# Fitting a nanobody to a DUF4312 family protein

The starting design is a 113-residue nanobody that lies across a helix and neighbouring strands of its target, a DUF4312 family protein from Thermoanaerobacteraceae.

Target: MYKEFEKKLKIKGNGETIEEVFNKIFSQIKSRLVEKTKELLIRIEPKSVVIINARKIVYTERFLGLFFPRKRTFYEIETEITVRVGIIEISQIKFEESENKLSFLCNLKK

Starting nanobody: DVQLQASGGGSVQAGGSLRLSCVASQNNVNLFNAGWYRQVPGSQRERVALIILDYIEYAGSVEGRFTISRDNAKNSIYLQMNNLKPEDSAVYYCRAKTFGDYWGQGTQVTVSS

Predicted structure:
Amino acid sequence: MYKEFEKKLKIKGNGETIEEVFNKIFSQIKSRLVEKTKELLIRIEPKSVVIINARKIVYTERFLGLFFPRKRTFYEIETEITVRVGIIEISQIKFEESENKLSFLCNLKK
Amino acid sequence: DVQLQASGGGSVQAGGSLRLSCVASQNNVNLFNAGWYRQVPGSQRERVALIILDYIEYAGSVEGRFTISRDNAKNSIYLQMNNLKPEDSAVYYCRAKTFGDYWGQGTQVTVSS
């Protein structure tokens, strides 16, 4: 059966640019959904993103003995992402076991 | 495959305006992580504008003159370009990176002095 529903995910990312951070955040959506379900994921549609926490860390990097300090910036962002998910409920499949008829016939002739 | 259709390029005199449009052709393409790039022959593509959800970032050379926007209902992003300069002349490309990395075919912008 095909079903659609909304799911909220908390996903963190980090990096030296905002673009890098969100590339990492969005790349985690599918794996987080697959981790939580046995069903077949066929559609994922991001609906909204809310920033829960955001930190900007600035530090000084020094090069080996030459003391040419460089400022480095590091971002950490935690989001709550709402996605619309489409699945096929493969866990609801009821299989019937069958026996190979040729093998069965061989057993009968004994 | 996702297709991004870019349009709105053309020729304009310096100080003029153009509005670029980029439409994603498939329903499952999401323009939450998208942008506009430009390329002059012989150079690498340069990011002009970036839109990630409500976060927007511009190249310093266009800040205050260009505006990126997104219309989720039309599955589109736009680039409003005001006060155009000859150095803005380039092929402009849209890019979408939400669930993959897709580029539009490009649209030529030519600004004459």

Numbering is sequential along each chain, not by an antibody scheme. The nanobody's CDR1 reaches target Asn23, Phe26, Pro46 and Lys47, while CDR2 covers target Ile18, Glu19, Phe22, Phe26 and Val49. CDR3 rests Phe99 on a hydrophobic patch formed by target Ile29, Ile44 and Pro46. The nanobody's Arg47 and Lys97 form salt bridges with target Glu19.

All structures and outcomes here are computed, not measured. Each mutant is built on the best design so far and compared with it.

## 1. N30G+F99L

Q: Binder Asn30 hydrogen-bonds to target Pro46's backbone, and binder Phe99 covers the hydrophobic patch. How does N30G+F99L affect recognition?

A: Predicted recognition improves greatly, and both replacements are kept. Gly30 gives up the hydrogen bond, while Leu99 holds the whole patch. Binder Asn27, Phe32 and Leu53 gain contacts with target Glu45, Phe26 and Ile51 respectively, though binder Lys97 loses its salt bridge. The loops may settle more closely, but neither replacement can be credited alone.

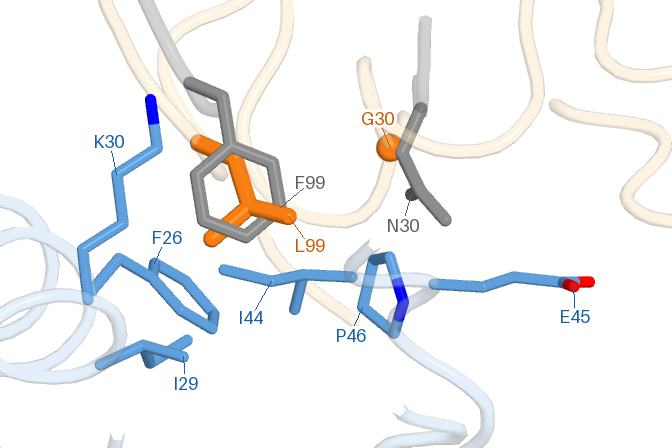
F99L and N30G near target Ile29, Ile44 and Pro46, with old side chains gray, new ones orange and target residues blue. Only one of the repeated predictions is pictured each time, with dashes for its possible hydrogen bonds; only those that persist from model to model count as bonds in the text.

## 2. L99S+G100D

Q: Binder Leu99 sits on the patch, while Gly100 has no steady contact. Does L99S+G100D make the binder less sticky?

A: Yes, it is predicted to be far less sticky. Ser99 leaves the patch and Asp100 finds no partner. Despite new polar contacts with target Glu19, the lost hydrophobic packing probably dominates.

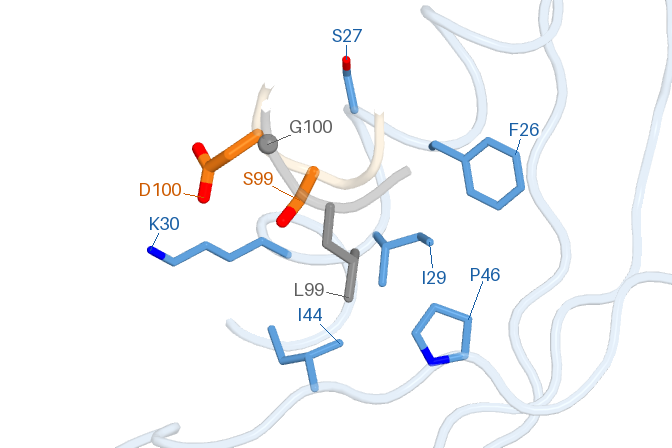
L99S and G100D near target Phe26, Ile29, Ile44 and Pro46.

## 3. N28I+Y55R+L99F

Q: Binder Asn28 grazes target Ile44, binder Tyr55 leans on target Ile18, and binder Leu99 fills the patch. What does N28I+Y55R+L99F do to complex formation?

A: It is predicted to be strongly disfavoured, with no reliable placement of the nanobody. Arginine may suit hydrophobic Ile18 poorly, but there are no contacts to confirm this.

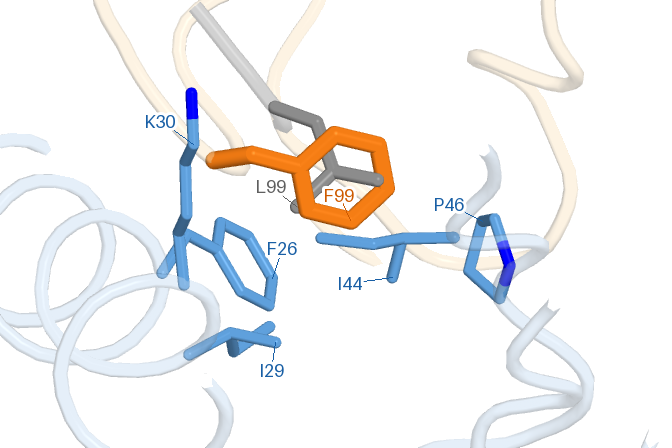
L99F near target Ile29, Ile44 and Pro46.

## 4. N33D+Y102D

Q: Binder Asn33 hydrogen-bonds to target Asn23 and touches target Phe26; binder Tyr102 has no lasting contact. Is N33D+Y102D a stronger or weaker binder?

A: Much weaker, by prediction, and its position is uncertain. One possible cause is that Asp33 brings negative charge toward the target's aromatic rings and acidic Glu19.

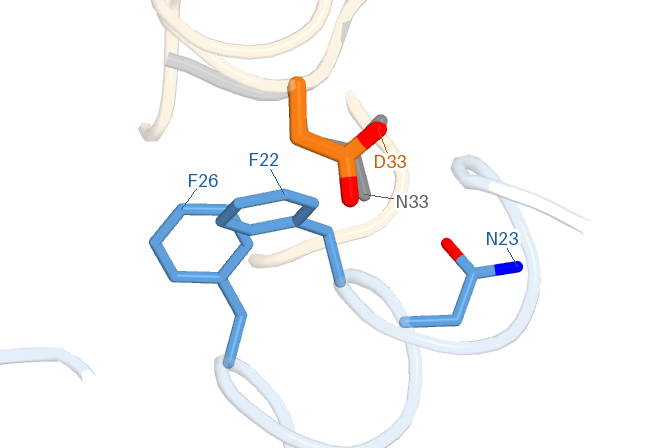
N33D, overlaid on the earlier pose, near target Phe22, Asn23 and Phe26.

## 5. N27K+T98W

Q: Binder Asn27 rests against target Glu45, and binder Thr98 against target Phe26 and Pro46. Is binding impaired by N27K+T98W?

A: Yes, predicted binding is impaired. Lys27 still touches Glu45. Trp98 additionally reaches target Ile29 and Val83, but binder Leu99 loses target Pro46, suggesting that the large ring crowds its neighbour.

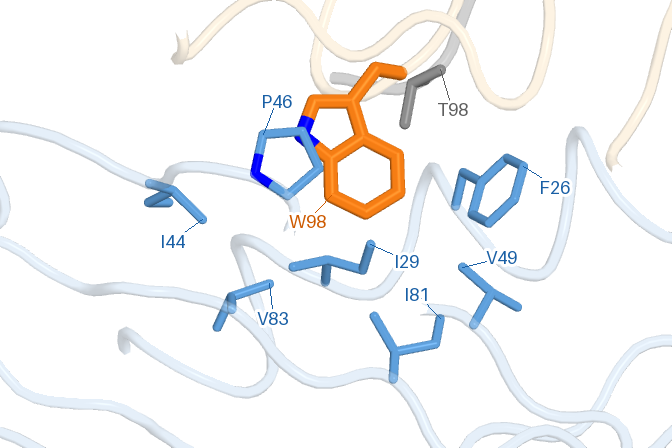
T98W near target Phe26, Ile29, Pro46 and Val83.

## 6. N33T+K97I+L99Y

Q: Binder Asn33 bonds to target Asn23, binder Lys97 brushes target Asn23 and Phe26, and binder Leu99 covers the patch. How does N33T+K97I+L99Y affect recognition?

A: Predicted recognition suffers badly. Thr33 and Ile97 both touch Phe26, but the hydrogen bond disappears and Tyr99 misses target Pro46. These losses may add up.

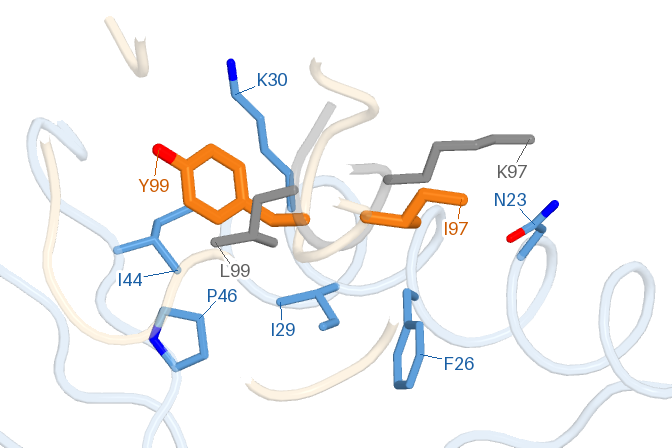
L99Y and K97I near target Asn23, Phe26, Ile29 and Ile44.

## 7. F32V

Q: Binder Phe32 spans target Phe26, Pro46, Lys47 and Val49. Does F32V make the binder less sticky?

A: Yes, far less in the prediction. Val32 keeps only Phe26 and Pro46, and CDR2 loses some packing too, although binder Lys97 regains its salt bridge. Valine seems too short to reach along the target strand.

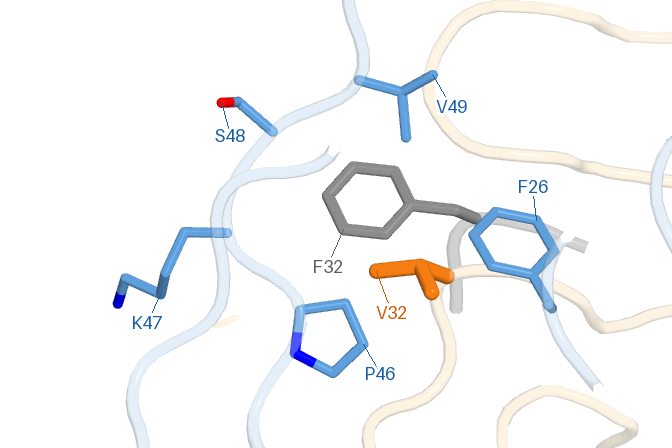
F32V near target Phe26, Pro46, Lys47 and Val49.

## 8. L50V+L53F+L99K

Q: Binder Leu50 touches target Glu19, binder Leu53 nestles among target Phe22, Val49 and Ile51, and binder Leu99 occupies the patch. What does L50V+L53F+L99K do to complex formation?

A: It is predicted to be heavily disfavoured, and no dependable pose emerges. Burying lysine's charge on the patch would be costly, though the other replacements may contribute.

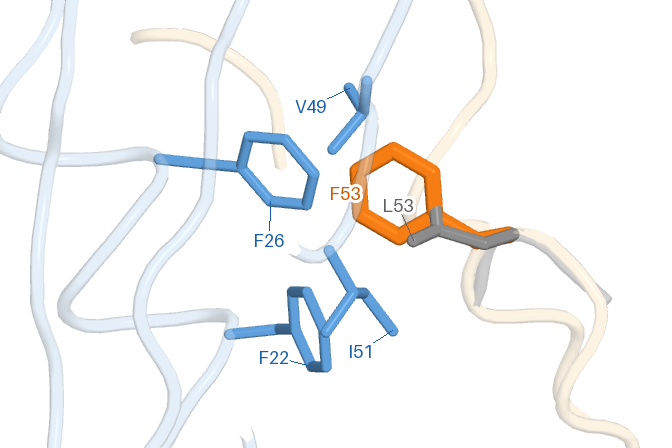
L53F, overlaid on the earlier pose, near target Phe22, Val49 and Ile51.

## 9. N33Y

Q: Binder Asn33 meets the target helix at Asn23 and Phe26. Is N33Y a stronger or weaker binder?

A: It is predicted to be stronger and becomes the best design so far. Tyr33 lies along target Glu19, Phe22, Asn23 and Phe26 and hydrogen-bonds to Glu19, while binder Phe32 lets go of Phe26. Broader coverage of the helix probably explains the gain.

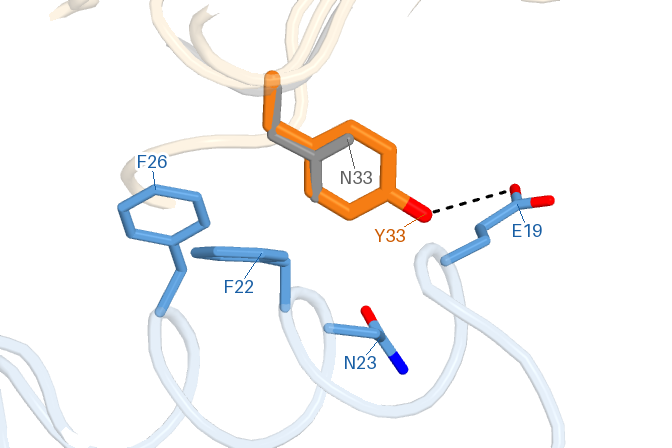
N33Y near target Glu19, Phe22, Asn23 and Phe26.

## 10. L99G

Q: Binder Leu99 contacts target Ile29, Ile44 and Pro46. Is binding impaired by L99G?

A: Yes, predicted binding is severely impaired. Gly99 only skims target Phe26 and Ile29. This lone replacement suggests that the patch needs a hydrophobic side chain to cover it.

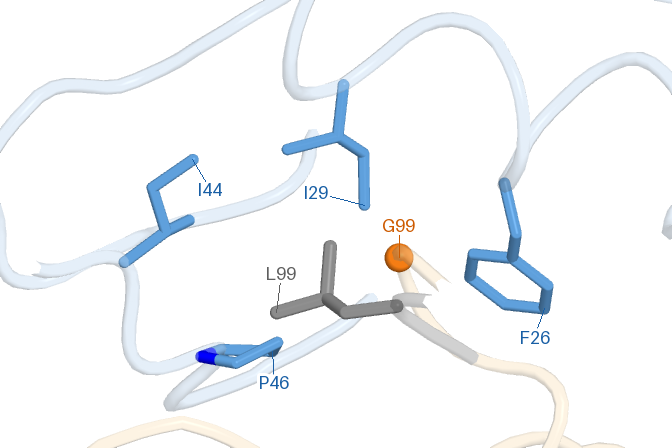
L99G near target Phe26, Ile29, Ile44 and Pro46.

## 11. T98I

Q: Binder Thr98 now leans on target Phe26 alone. How does T98I affect recognition?

A: Predicted recognition suffers greatly. Yet Ile98 adds target Pro46, and binder Tyr33 and Lys97 gain hydrogen bonds to target Asn23. The contacts do not explain this result.

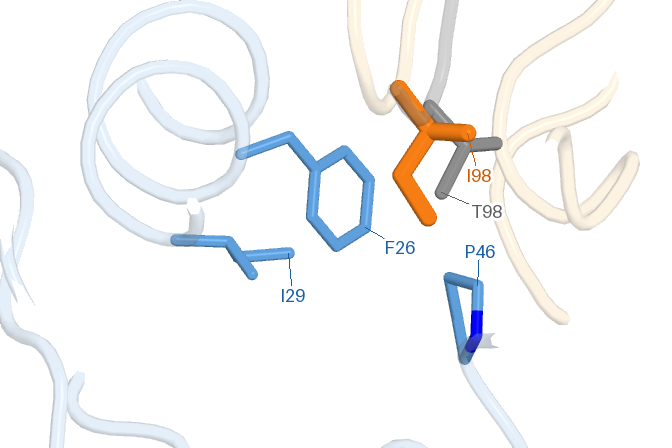
T98I near target Phe26, Ile29 and Pro46.

## 12. F32W+Y33H+L53F

Q: Binder Phe32 lines target Pro46 through Val49, binder Tyr33 bonds to target Glu19, and binder Leu53 touches target Phe22, Val49 and Ile51. Does F32W+Y33H+L53F make the binder less sticky?

A: Yes, it is expected to be much less sticky. Trp32 bonds to Pro46's backbone but loses target Ser48 and Val49. His33 keeps the helix packing without the hydrogen bond, and Phe53 retains only Val49. The bulkier rings at 32 and 53 may fit poorly.

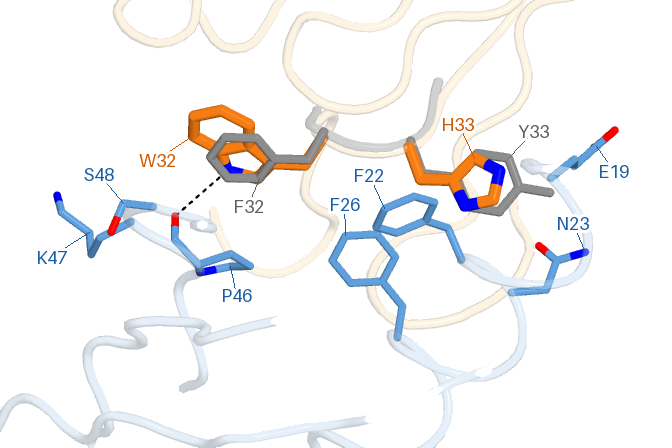
F32W and Y33H near target Glu19, Phe22, Phe26 and Pro46.

## 13. F32T+T98S

Q: Binder Phe32 lies along the target strand, and binder Thr98 touches target Phe26. What does F32T+T98S do to complex formation?

A: It is predicted to be strongly disfavoured, with no clear docking position. Both replacements remove nonpolar surface, and Thr32 plausibly falls short as valine does.

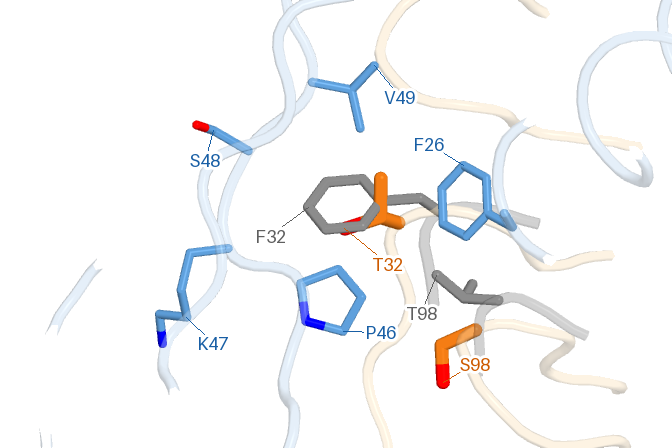
F32T and T98S near target Phe26, Pro46, Lys47 and Val49.

## 14. Y33L

Q: Binder Tyr33 covers the target helix and hydrogen-bonds to its Glu19. Is Y33L a stronger or weaker binder?

A: Neither: it is predicted to be about on par, and Tyr33 stays. Leu33 loses Glu19 but keeps target Phe22, Asn23 and Phe26, while nearby binder residues gain contacts. Hydrophobic coverage seems to matter more here than the hydrogen bond.

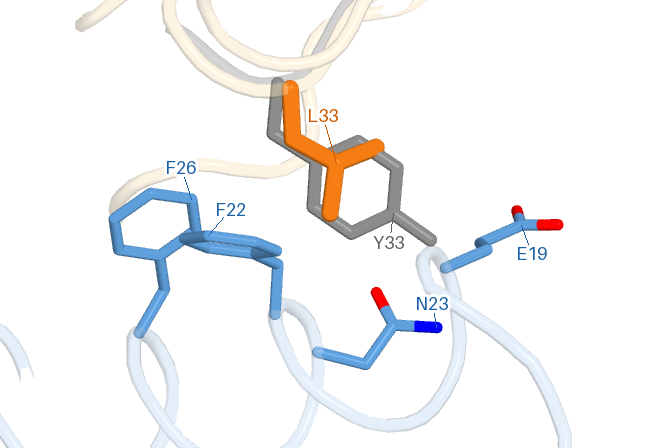
Y33L near target Glu19, Phe22, Asn23 and Phe26.

## 15. F32Y+L50F

Q: Binder Phe32 runs from target Pro46 to Val49, and binder Leu50 rests on target Glu19. Is binding impaired by F32Y+L50F?

A: Yes, predicted binding is impaired. Phe50 still touches Glu19. Tyr32 bonds to target Lys47's backbone but no longer packs against Lys47 or Ser48, which may be a poor trade.

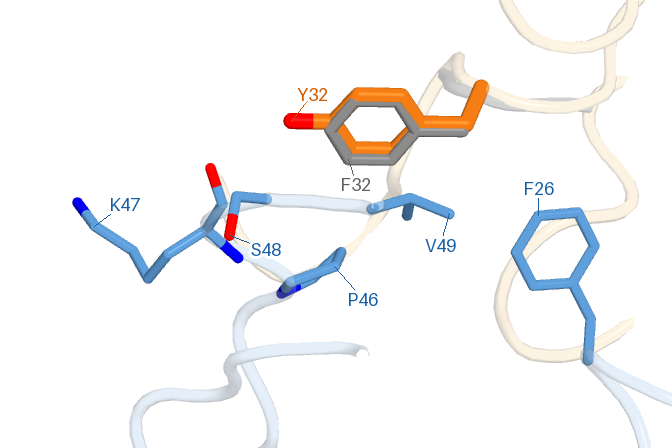
F32Y near target Pro46, Lys47, Ser48 and Val49.

## 16. N27R+N28D+L99M

Q: Binder Asn27 touches target Glu45, binder Asn28 skims target Ile44 through Pro46, and binder Leu99 fills the patch. How does N27R+N28D+L99M affect recognition?

A: Predicted recognition improves, and all three replacements are kept. Arg27 stays against Glu45, Asp28 grazes target Arg43, and flexible Met99 holds the whole patch. Binder Tyr33 and Lys97 gain hydrogen bonds to target Asn23. The new charges may complement the strand, though neither forms a salt bridge and no replacement is isolated.

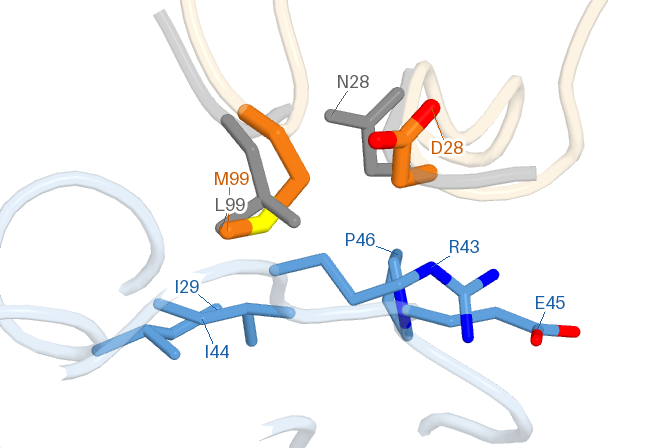
L99M and N28D near target Ile29, Arg43, Ile44 and Pro46.

## The resulting design

The best design overall carries N27R+N28D+N30G+N33Y+F99M relative to the start. It is predicted to bind far better, with a confidently modelled interface.

Final nanobody: DVQLQASGGGSVQAGGSLRLSCVASQRDVGLFYAGWYRQVPGSQRERVALIILDYIEYAGSVEGRFTISRDNAKNSIYLQMNNLKPEDSAVYYCRAKTMGDYWGQGTQVTVSS

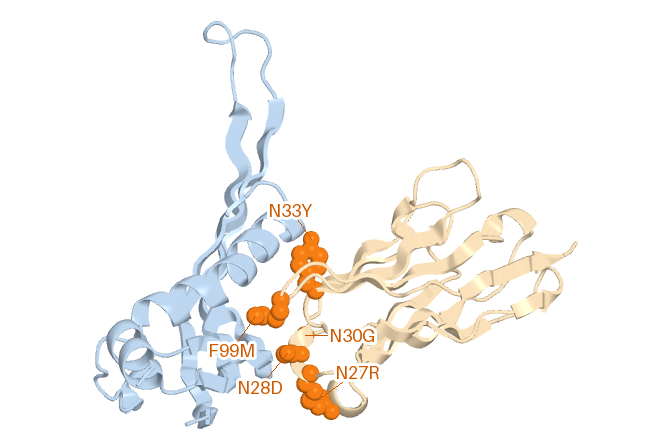
The final complex, with the target pale blue, the binder pale orange and side chains that differ from the start as orange spheres.

## What this target wants

The predictions favour well-fitted hydrophobic side chains at three binder positions. Position 99 does best with leucine or methionine on target Ile29, Ile44 and Pro46. Position 32 prefers phenylalanine along target Pro46 through Val49. Position 33 suits tyrosine or leucine over target Phe22, Asn23 and Phe26.

Around these, the favoured design keeps binder Thr98 on target Phe26 and binder Leu53 among target Phe22, Val49 and Ile51. Binder Ile52 and Tyr55 cover target Ile18. Polar support comes from binder Arg47 with target Glu19 and binder Lys97 with target Asn23.

The predictions argue against shrinking 32 or 99 and against enlarging 98. Charge at 33 or 99 and an aromatic ring at 53 also fare poorly, though only in combined mutants. Extra contacts or hydrogen bonds alone do not ensure better predicted binding.